Designing a minibinder against a DjlA N-terminal domain protein

The target was a bacterial protein containing a co-chaperone DjlA N-terminal domain, and the sequence used may represent only one domain of it. The binding site was mostly helical, with many nonpolar side chains and a scattering of charged ones.

Target sequence: MRAVVAAVVFSDLSIRPTERRMVGRVVERYTGESLDEAGVENLLRTARARWGDPLARLGRLAAVLHPRAKRQIVGAAYLVCTADREMHPEESRLLVRIGEALDMAPREVRAAIEEAKGGAPVR

The starting binder had 67 residues and three helices: SSLAERFRRMRRFLRRLIYEIFKENEEETGIEVSEEDINELVDALMLLLAKDPGLFVVFLAMYSKEN

Co-folded model of the target and the binder:
């Protein structure tokens, strides 16, 4: 499970050496397991083979979603980002990428976020 | 509350929203979506929304292991 999650998060962003080392340190901190570079690489490879890319999975579902549902999904993601803390700028970029994966125009994504800010994520 | 508990609350909240969205979408389009597909989307969104990708990955792995 943890291997799948790691690859899914990083697969679209390209894994840099510094990010790979960060994954190894985080895994060790929270599980107690020490992973060398080969262990991290195997973790990421196994995760890709099993889970794929989360943005690609969103794209697959986009084919069966009405445009209103797509806006609602972006709005729901916004609400989760802000439920117990202020949104970070990187989260704004991620919301845009989620909208792109759902085949939304950038203007549609921004409108969905603005509506979620007003407490009404649906149009 | 622990960070894992916060993650579970956020996921439950998101899943409820996604479930309602998909139920309404099914009425509009006639396309049924399985519980597995709903859970997959919810997990994909939770993974993408982490501020610290490494921490999010570790939390999901630890959380899934307990289930």
């Amino acid at each position: 499970m943890r291997a799948v999650v790691a690859a899914v998060v990083f697969s679209d962003l390209s894994i840099r050496p510094t990010e790979r080392r960060m994954v190894g340190r985080v895994v060790e901190r929270y599980t107690g397991e020490s992973l060398d570079e080969a262990g991290v690489e195997n973790l990421l490879r196994t995760a890709r083979a099993r889970w794929g890319d989360p943005l690609a999975r969103l794209g697959r579902l986009a084919a069966v979603l009405h445009p209103r549902a797509k806006r609602q999904i972006v709005g729901a993601a916004y609400l989760v980002c802000t439920a117990d803390r202020e949104m970070h700028p990187e989260e704004s970029r991620l919301l845009v990428r989620i909208g792109e994966a759902l085949d939304m125009a950038p203007r549609e994504v921004r409108a969905a976020i603005e509506e979620a800010k007003g407490g009404a994520p649906v149009r | 509350s622990s960070l894992a508990e916060r993650f579970r609350r956020m996921r439950r909240f998101l899943r409820r929203l996604i479930y309602e969205i998909f139920k309404e979408n099914e009425e509009e389009t006639g396309i049924e979506v399985s519980e597995e597909d709903i859970n997959e989307l919810v997990d994909a969104l939770m993974l993408l929304l982490a501020k610290d990708p490494g921490l999010f990955v570790v939390f999901l792995a630890m959380y899934s292991k307990e289930n």

All structures here were computer models, and all binding effects were predicted from their interfaces rather than measured. In each round, a script made one or two swaps in the best binder so far, called the incumbent. The swapped residues always belonged to the binder.

1. The first swap was Gly54 to Glu, in helix 3, where the glycine only grazed target Met22 and Val26. The variant's predicted affinity rose above that of the starting design, and it became the incumbent. Glu54 made no steady target contact in this model, but binder Asp43 and Leu47 now packed on target Trp51. The benefit may have been indirect, since glutamate favors a helix more than glycine does.

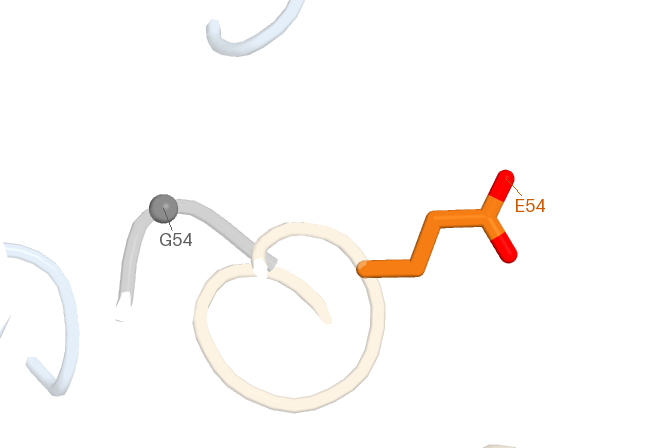
Gly54 to Glu, with the old binder laid onto the new pose and no target residue near enough to draw; close-ups show old side chains in gray, new ones in orange and target residues in blue. These views use one predicted model apiece and draw its polar contacts as dashes; the discussion ignores those that don't recur across predictions.

2. This round paired Leu14 to Lys in helix 1 with Tyr63 to Glu in helix 3. Leu14 had packed on target Ala76 and Val80, while Tyr63 had no steady partner. Predicted affinity decreased, and the incumbent stayed. Lys14 kept Val80 but lost Ala76, and Glu63 also lacked a partner. A charge on that nonpolar patch was a plausible cost, although neither swap was tested alone.

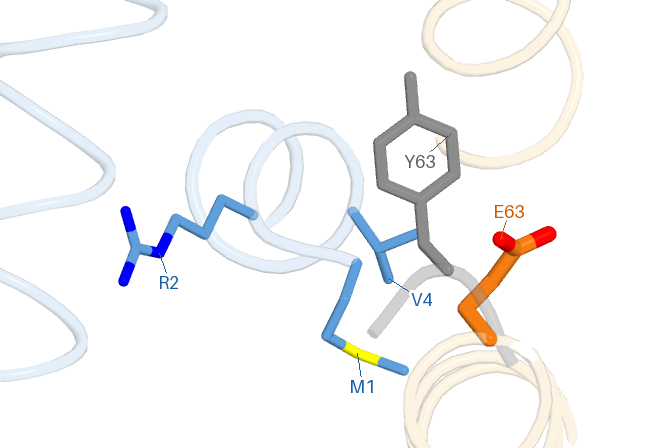
Tyr63 to Glu, with target Met1, Arg2 and Val4.

3. Leu47 to Ala in helix 2 came with Phe59 to Gly in helix 3. Leu47 had rested on target Trp51, and Phe59 had no steady contact. The binder was expected to bind about as tightly, so neither swap was kept. Ala47 still reached Trp51 and Gly59 brushed it, suggesting that neither large side chain was essential.

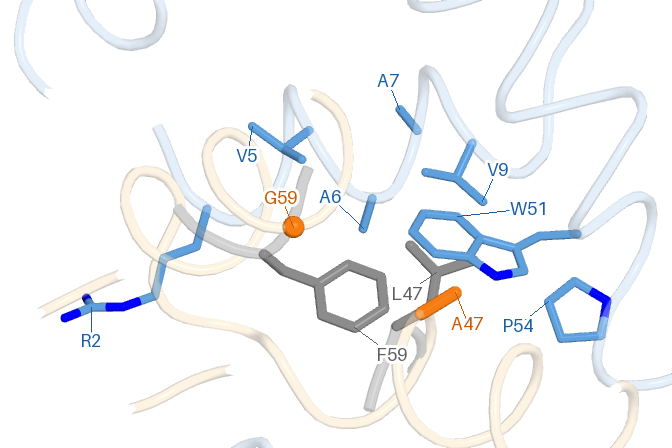
Leu47 to Ala and Phe59 to Gly, near target Val5, Ala6, Trp51 and Pro54.

4. The swaps were Ala44 to Leu in helix 2 and Lys51 to Gln in the following loop. Ala44 had touched target Pro54. Lys51 had formed salt bridges with target Asp84 and Glu91 and a hydrogen bond to the Cys81 backbone. The variant outperformed the incumbent in the prediction, and both swaps were carried forward. Leu44 packed on target Trp51, Pro54 and Arg57, while Gln51 lay against Glu91 and Leu94. The leucine's broader packing may have outweighed the lost salt bridges, but the two effects could not be separated.

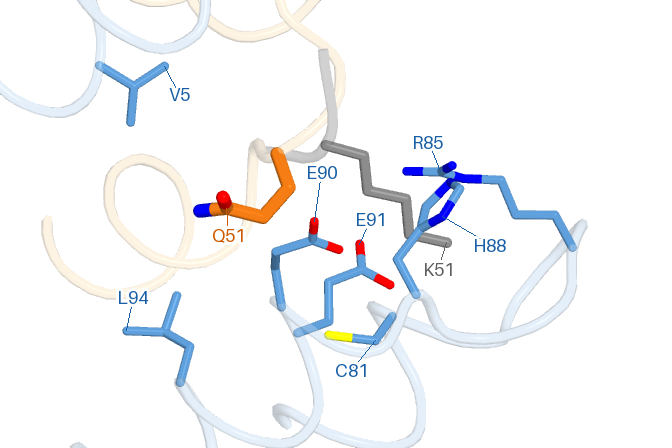
Lys51 to Gln, with target Cys81, Arg85, Glu91 and Leu94.

5. Met10 to Ile altered a helix 1 residue that only skimmed target Val80. Modelled binding stayed flat, and the swap was dropped. Ile10 touched Val80 just as lightly, so exchanging one nonpolar side chain for another apparently mattered little here.

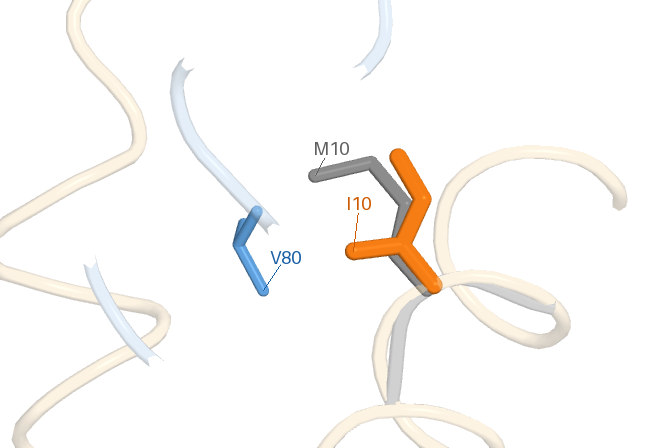
Met10 to Ile, beside target Val80.

6. Asp52 to Asn in the loop accompanied Val57 to Arg in helix 3. Asp52 had grazed target Arg85, whereas Val57 sat against target Met1, Val23, Val26 and Val27. The prediction was a far looser binder, and the incumbent stood. The pose shifted, leaving Arg57 on target Leu13 and near the like charge of Arg16, while Asn52 brushed His88 and Glu91. Forcing a long, charged side chain into a valine cluster seemed the likelier cause, though it was not isolated.

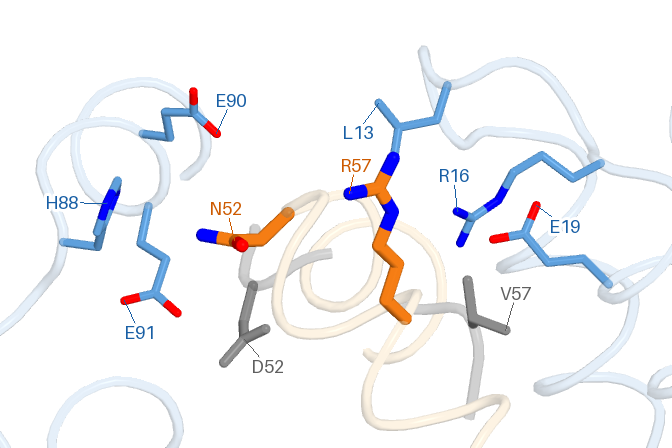
Val57 to Arg and Asp52 to Asn, with the old binder laid onto the new pose, near target Leu13, Arg16, His88 and Glu91.

7. This round combined Leu48 to Trp in helix 2 with Leu60 to Ile in helix 3. Leu48 had packed on target Pro54, Leu55, Leu94 and Ile98, and Leu60 on target Leu43. Predicted affinity stayed about level, and the pair was set aside. Trp48 kept those partners, added Phe10 and Arg97, and hydrogen-bonded to the Leu94 backbone; Ile60 added Ala47. Losses elsewhere, including the salt bridge from binder Glu24 to target Arg68, may have offset the extra packing.

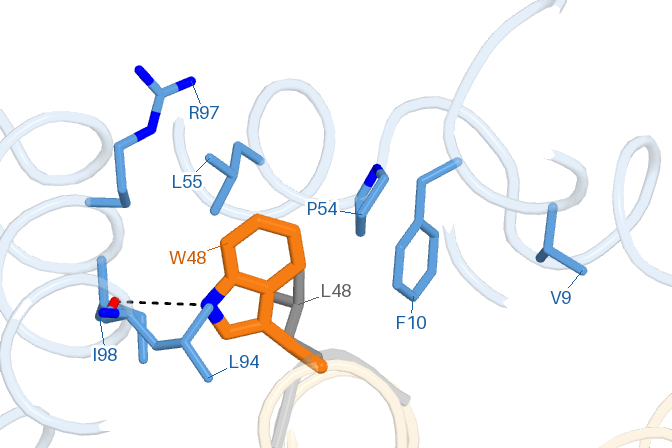
Leu48 to Trp, among target Phe10, Pro54, Leu55, Leu94, Arg97 and Ile98.

8. Glu28 to Arg reversed the charge of a helix 1 residue that had formed a salt bridge with target Arg68. Computed affinity roughly matched the incumbent's, so the glutamate remained. Arg28 packed on target His66 and sat near the like charge of Arg68. The salt bridge was probably worth little, as is common for ion pairs exposed to water.

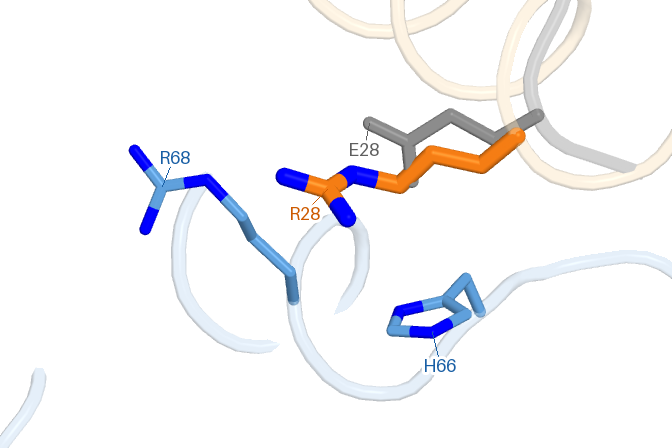
Glu28 to Arg, with target His66 and Arg68.

9. Ile21 to Trp in helix 1 was tried with Gln51 to Asn in the loop. Ile21 had nestled against target Ala69, Gln72 and Ile73, and Gln51 against target Glu91 and Leu94. The binder was expected to bind far less tightly, and both swaps were discarded. The model could not place it reliably, so no new contacts could be read. Tryptophan may have been too bulky for the isoleucine's space, but the shorter Asn51 could also have contributed.

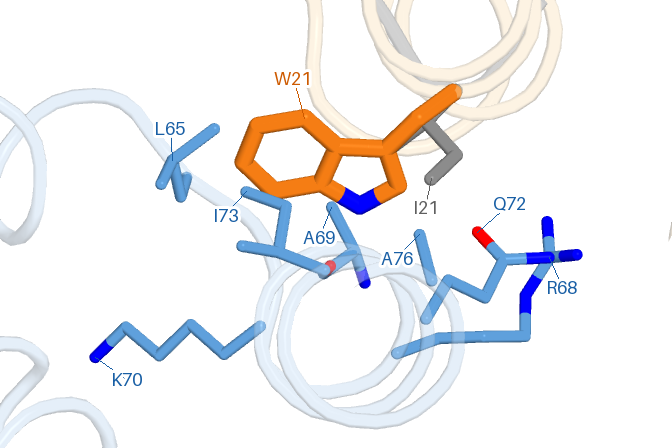
Ile21 to Trp, with the variant laid onto the earlier design's pose, near target Ala69, Gln72 and Ile73.

10. Leu3 to Phe and Phe13 to Trp enlarged two helix 1 residues. Leu3 had lain on target Tyr30, and Phe13 on target Leu79 and Val80. The variant was predicted to perform like the incumbent and was not adopted. Both rings kept the same partners, suggesting that these positions had room for bulk but little to gain from it.

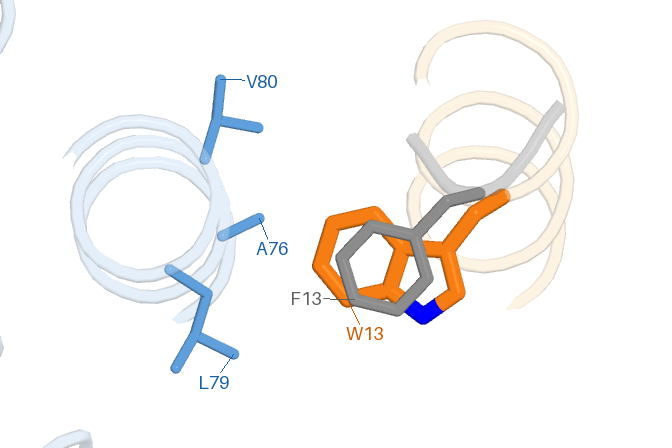
Phe13 to Trp, with target Ala76, Leu79 and Val80.

11. Leu60 to Arg replaced the helix 3 leucine that packed on target Leu43. Modelled binding went down, and the leucine was retained. Arg60 lay against target Arg2 and Val4 instead, and binder Leu47 lost target Trp51. Since isoleucine had been tolerated in round 7, this position appeared to prefer a nonpolar side chain to a long, positive one.

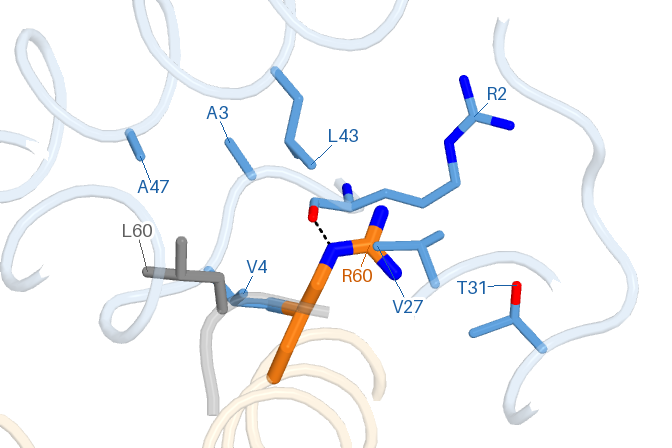
Leu60 to Arg, with target Arg2, Val4, Leu43 and Ala47.

12. Ile31 to Glu changed a residue in the first loop that had touched target Val64. The binder was predicted to be on par with the incumbent, which stayed. Glu31 found no steady partner, and binder Asn25 lost its hydrogen bond to the Val64 backbone, while binder Thr29 gained contact with target His66. The isoleucine's contact was probably peripheral.

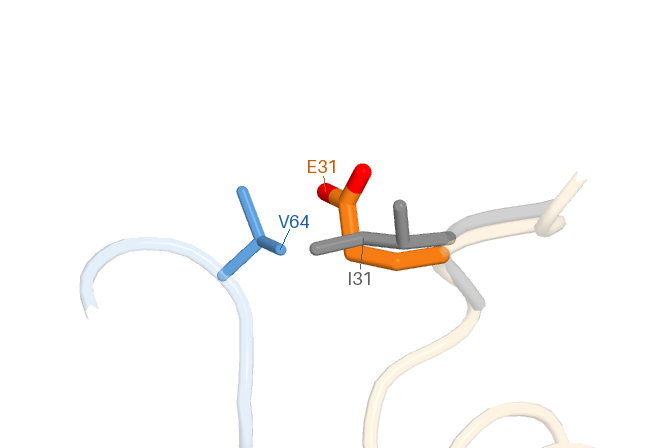
Ile31 to Glu, beside target Val64.

13. Leu17 to Val shortened a helix 1 side chain that rested on target Ala76. The variant's predicted affinity stayed about level, and the swap was not kept. Val17 scarcely reached Ala76, which suggested that close packing here was dispensable.

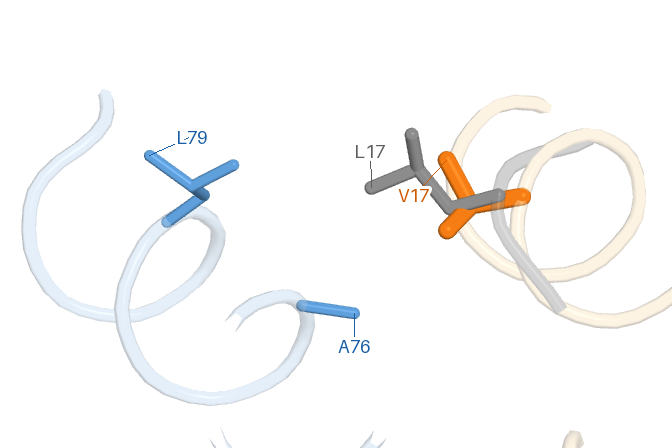
Leu17 to Val, with target Ala76 and Leu79.

14. Asn25 to Gln in helix 1 was paired with Ala61 to Val in helix 3. Asn25 had hydrogen-bonded to the backbone of target Val64 and His66 and packed on Leu65 and Ala69; Ala61 had only grazed target Thr31. Predicted affinity increased, and this variant became the incumbent. Gln25 preserved the hydrogen bonds while packing on Leu65 and His66. Val61 reached target Val27, and binder Phe56 gained target Ala6 and Phe10. Fuller nonpolar packing along helix 3 was a plausible reason, though either swap could have been responsible.

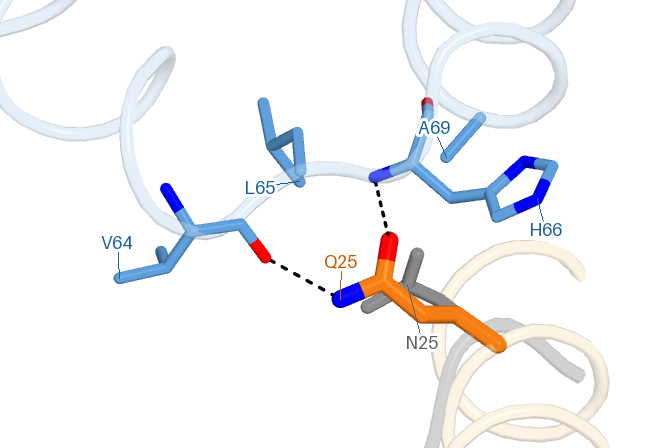
Asn25 to Gln, with target Val64, Leu65, His66 and Ala69.

15. Phe56 to Lys and Ser64 to Ala both fell in helix 3. Phe56 had packed on target Val5, Ala6, Val9 and Phe10, while Ser64 brushed target Leu43. The binder was expected to bind less tightly, and the pair was rejected. The pose moved, Lys56 had no steady contact, and Ala64 met target Val4. Binder Leu44 and Leu47 also came off target Trp51. Losing the ring from its nonpolar patch probably mattered more than the small change at position 64.

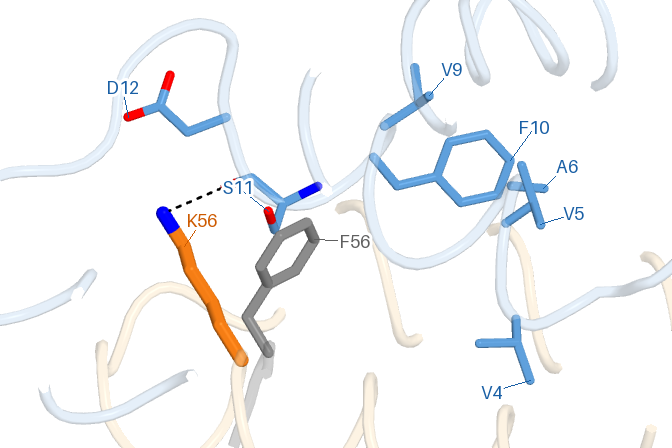
Phe56 to Lys, near target Val5, Ala6, Val9 and Phe10.

16. The swaps were Met62 to Phe and Tyr63 to Lys, in helix 3. Met62 had no steady contact, and Tyr63 by now packed on target Trp51. In the prediction the variant performed like the incumbent, so nothing was carried forward. Phe62 skimmed target Tyr30, and Lys63 still lay on Trp51, where its hydrocarbon stem may have stood in for the ring. Binder Glu40 switched its salt bridge from target Arg57 to Arg50.

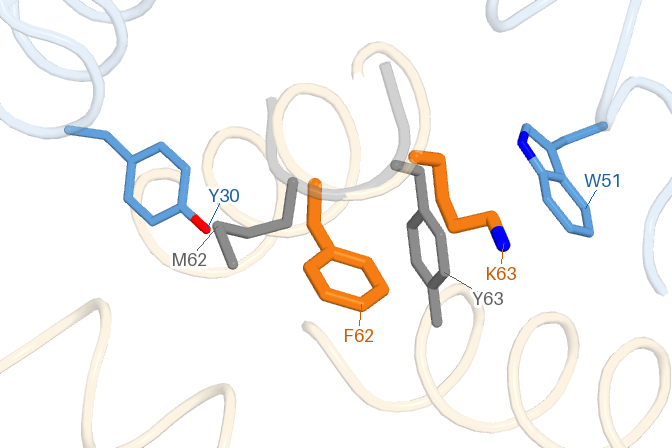
Tyr63 to Lys and Met62 to Phe, with target Tyr30 and Trp51.

17. Phe22 to Leu in helix 1 came with Glu40 to Ala in helix 2. Phe22 had packed on target Leu65, and Glu40 had formed a salt bridge with target Arg57. Modelled binding went down sharply, and the incumbent held. Leu22 hardly reached Leu65, and Ala40 only brushed target Trp51 and Arg57. Binder Glu24 also lost its hydrogen bond to target Gln72, and binder Leu41 left target Ile73. Reduced packing, the missing salt bridge or both could have explained the drop.

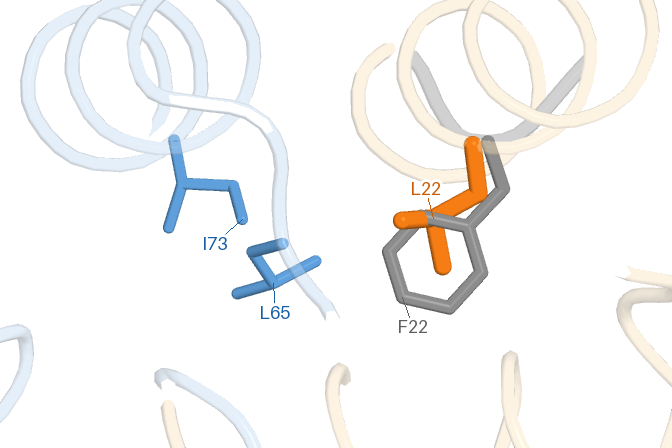
Phe22 to Leu, with target Leu65 and Ile73.

18. Leu45 to Ile in helix 2 accompanied Glu54 to Leu in helix 3. Leu45 had packed on target Ile98. In this incumbent, Glu54 lay on target Val26 and formed a salt bridge with Arg29. The binder was predicted to be looser, and neither swap was kept. Ile45 only grazed target Ile73, Ala77 and Ile98, while Leu54 kept Val26 but could not pair with Arg29. Either the lost charge pairing or a poorer fit of the branched isoleucine may have been responsible.

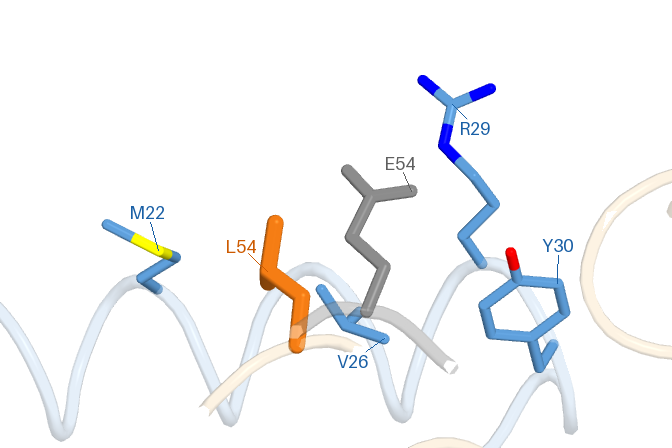
Glu54 to Leu, with target Met22, Val26, Arg29 and Tyr30.

The best design overall came from round 14 and carried Asn25 to Gln, Ala44 to Leu, Lys51 to Gln, Gly54 to Glu and Ala61 to Val. It was predicted to bind far better than the start, with a confidently modelled interface.

Final sequence: SSLAERFRRMRRFLRRLIYEIFKEQEEETGIEVSEEDINELVDLLMLLLAQDPELFVVFLVMYSKEN

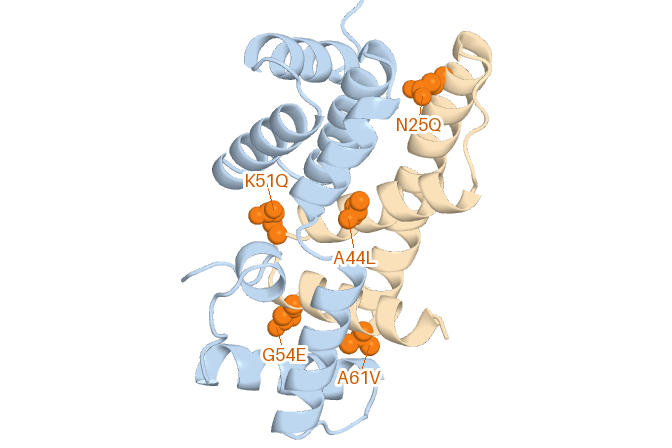
The whole final complex, with the target in pale blue, the binder in pale orange and the side chains that differ from the start as orange spheres.

Taken together, the predictions favored nonpolar packing from all three helices, although paired swaps left many individual contributions uncertain. In helix 3, they favored an aromatic at 56 against target Val5, Ala6, Val9 and Phe10, valines at 57 and 61 against the target helix spanning Met22 to Val27, and leucine or isoleucine at 60. In helix 2, they favored leucines at 44 and 45, against target Trp51 and Pro54 and against Ile98, respectively. In helix 1, they favored leucine at 14 on target Val80, isoleucine at 21 against Ala69, Gln72 and Ile73, and phenylalanine at 22 on Leu65.

The favored polar residues were an amide at 25 for the target backbone at Val64 and His66, glutamine at 51 beside target Glu91, and glutamates at 40 and 54 facing target Arg57 and Arg29. Binder positions 10, 17, 28 and 31 tolerated the swaps tried, and extra bulk at 3, 13 or 48 brought no predicted gain. The predictions argued against a positive charge at 60 and, less directly, at 14, 56 and 57, as well as against a bulky ring at 21 or trimming 22 and 40 together.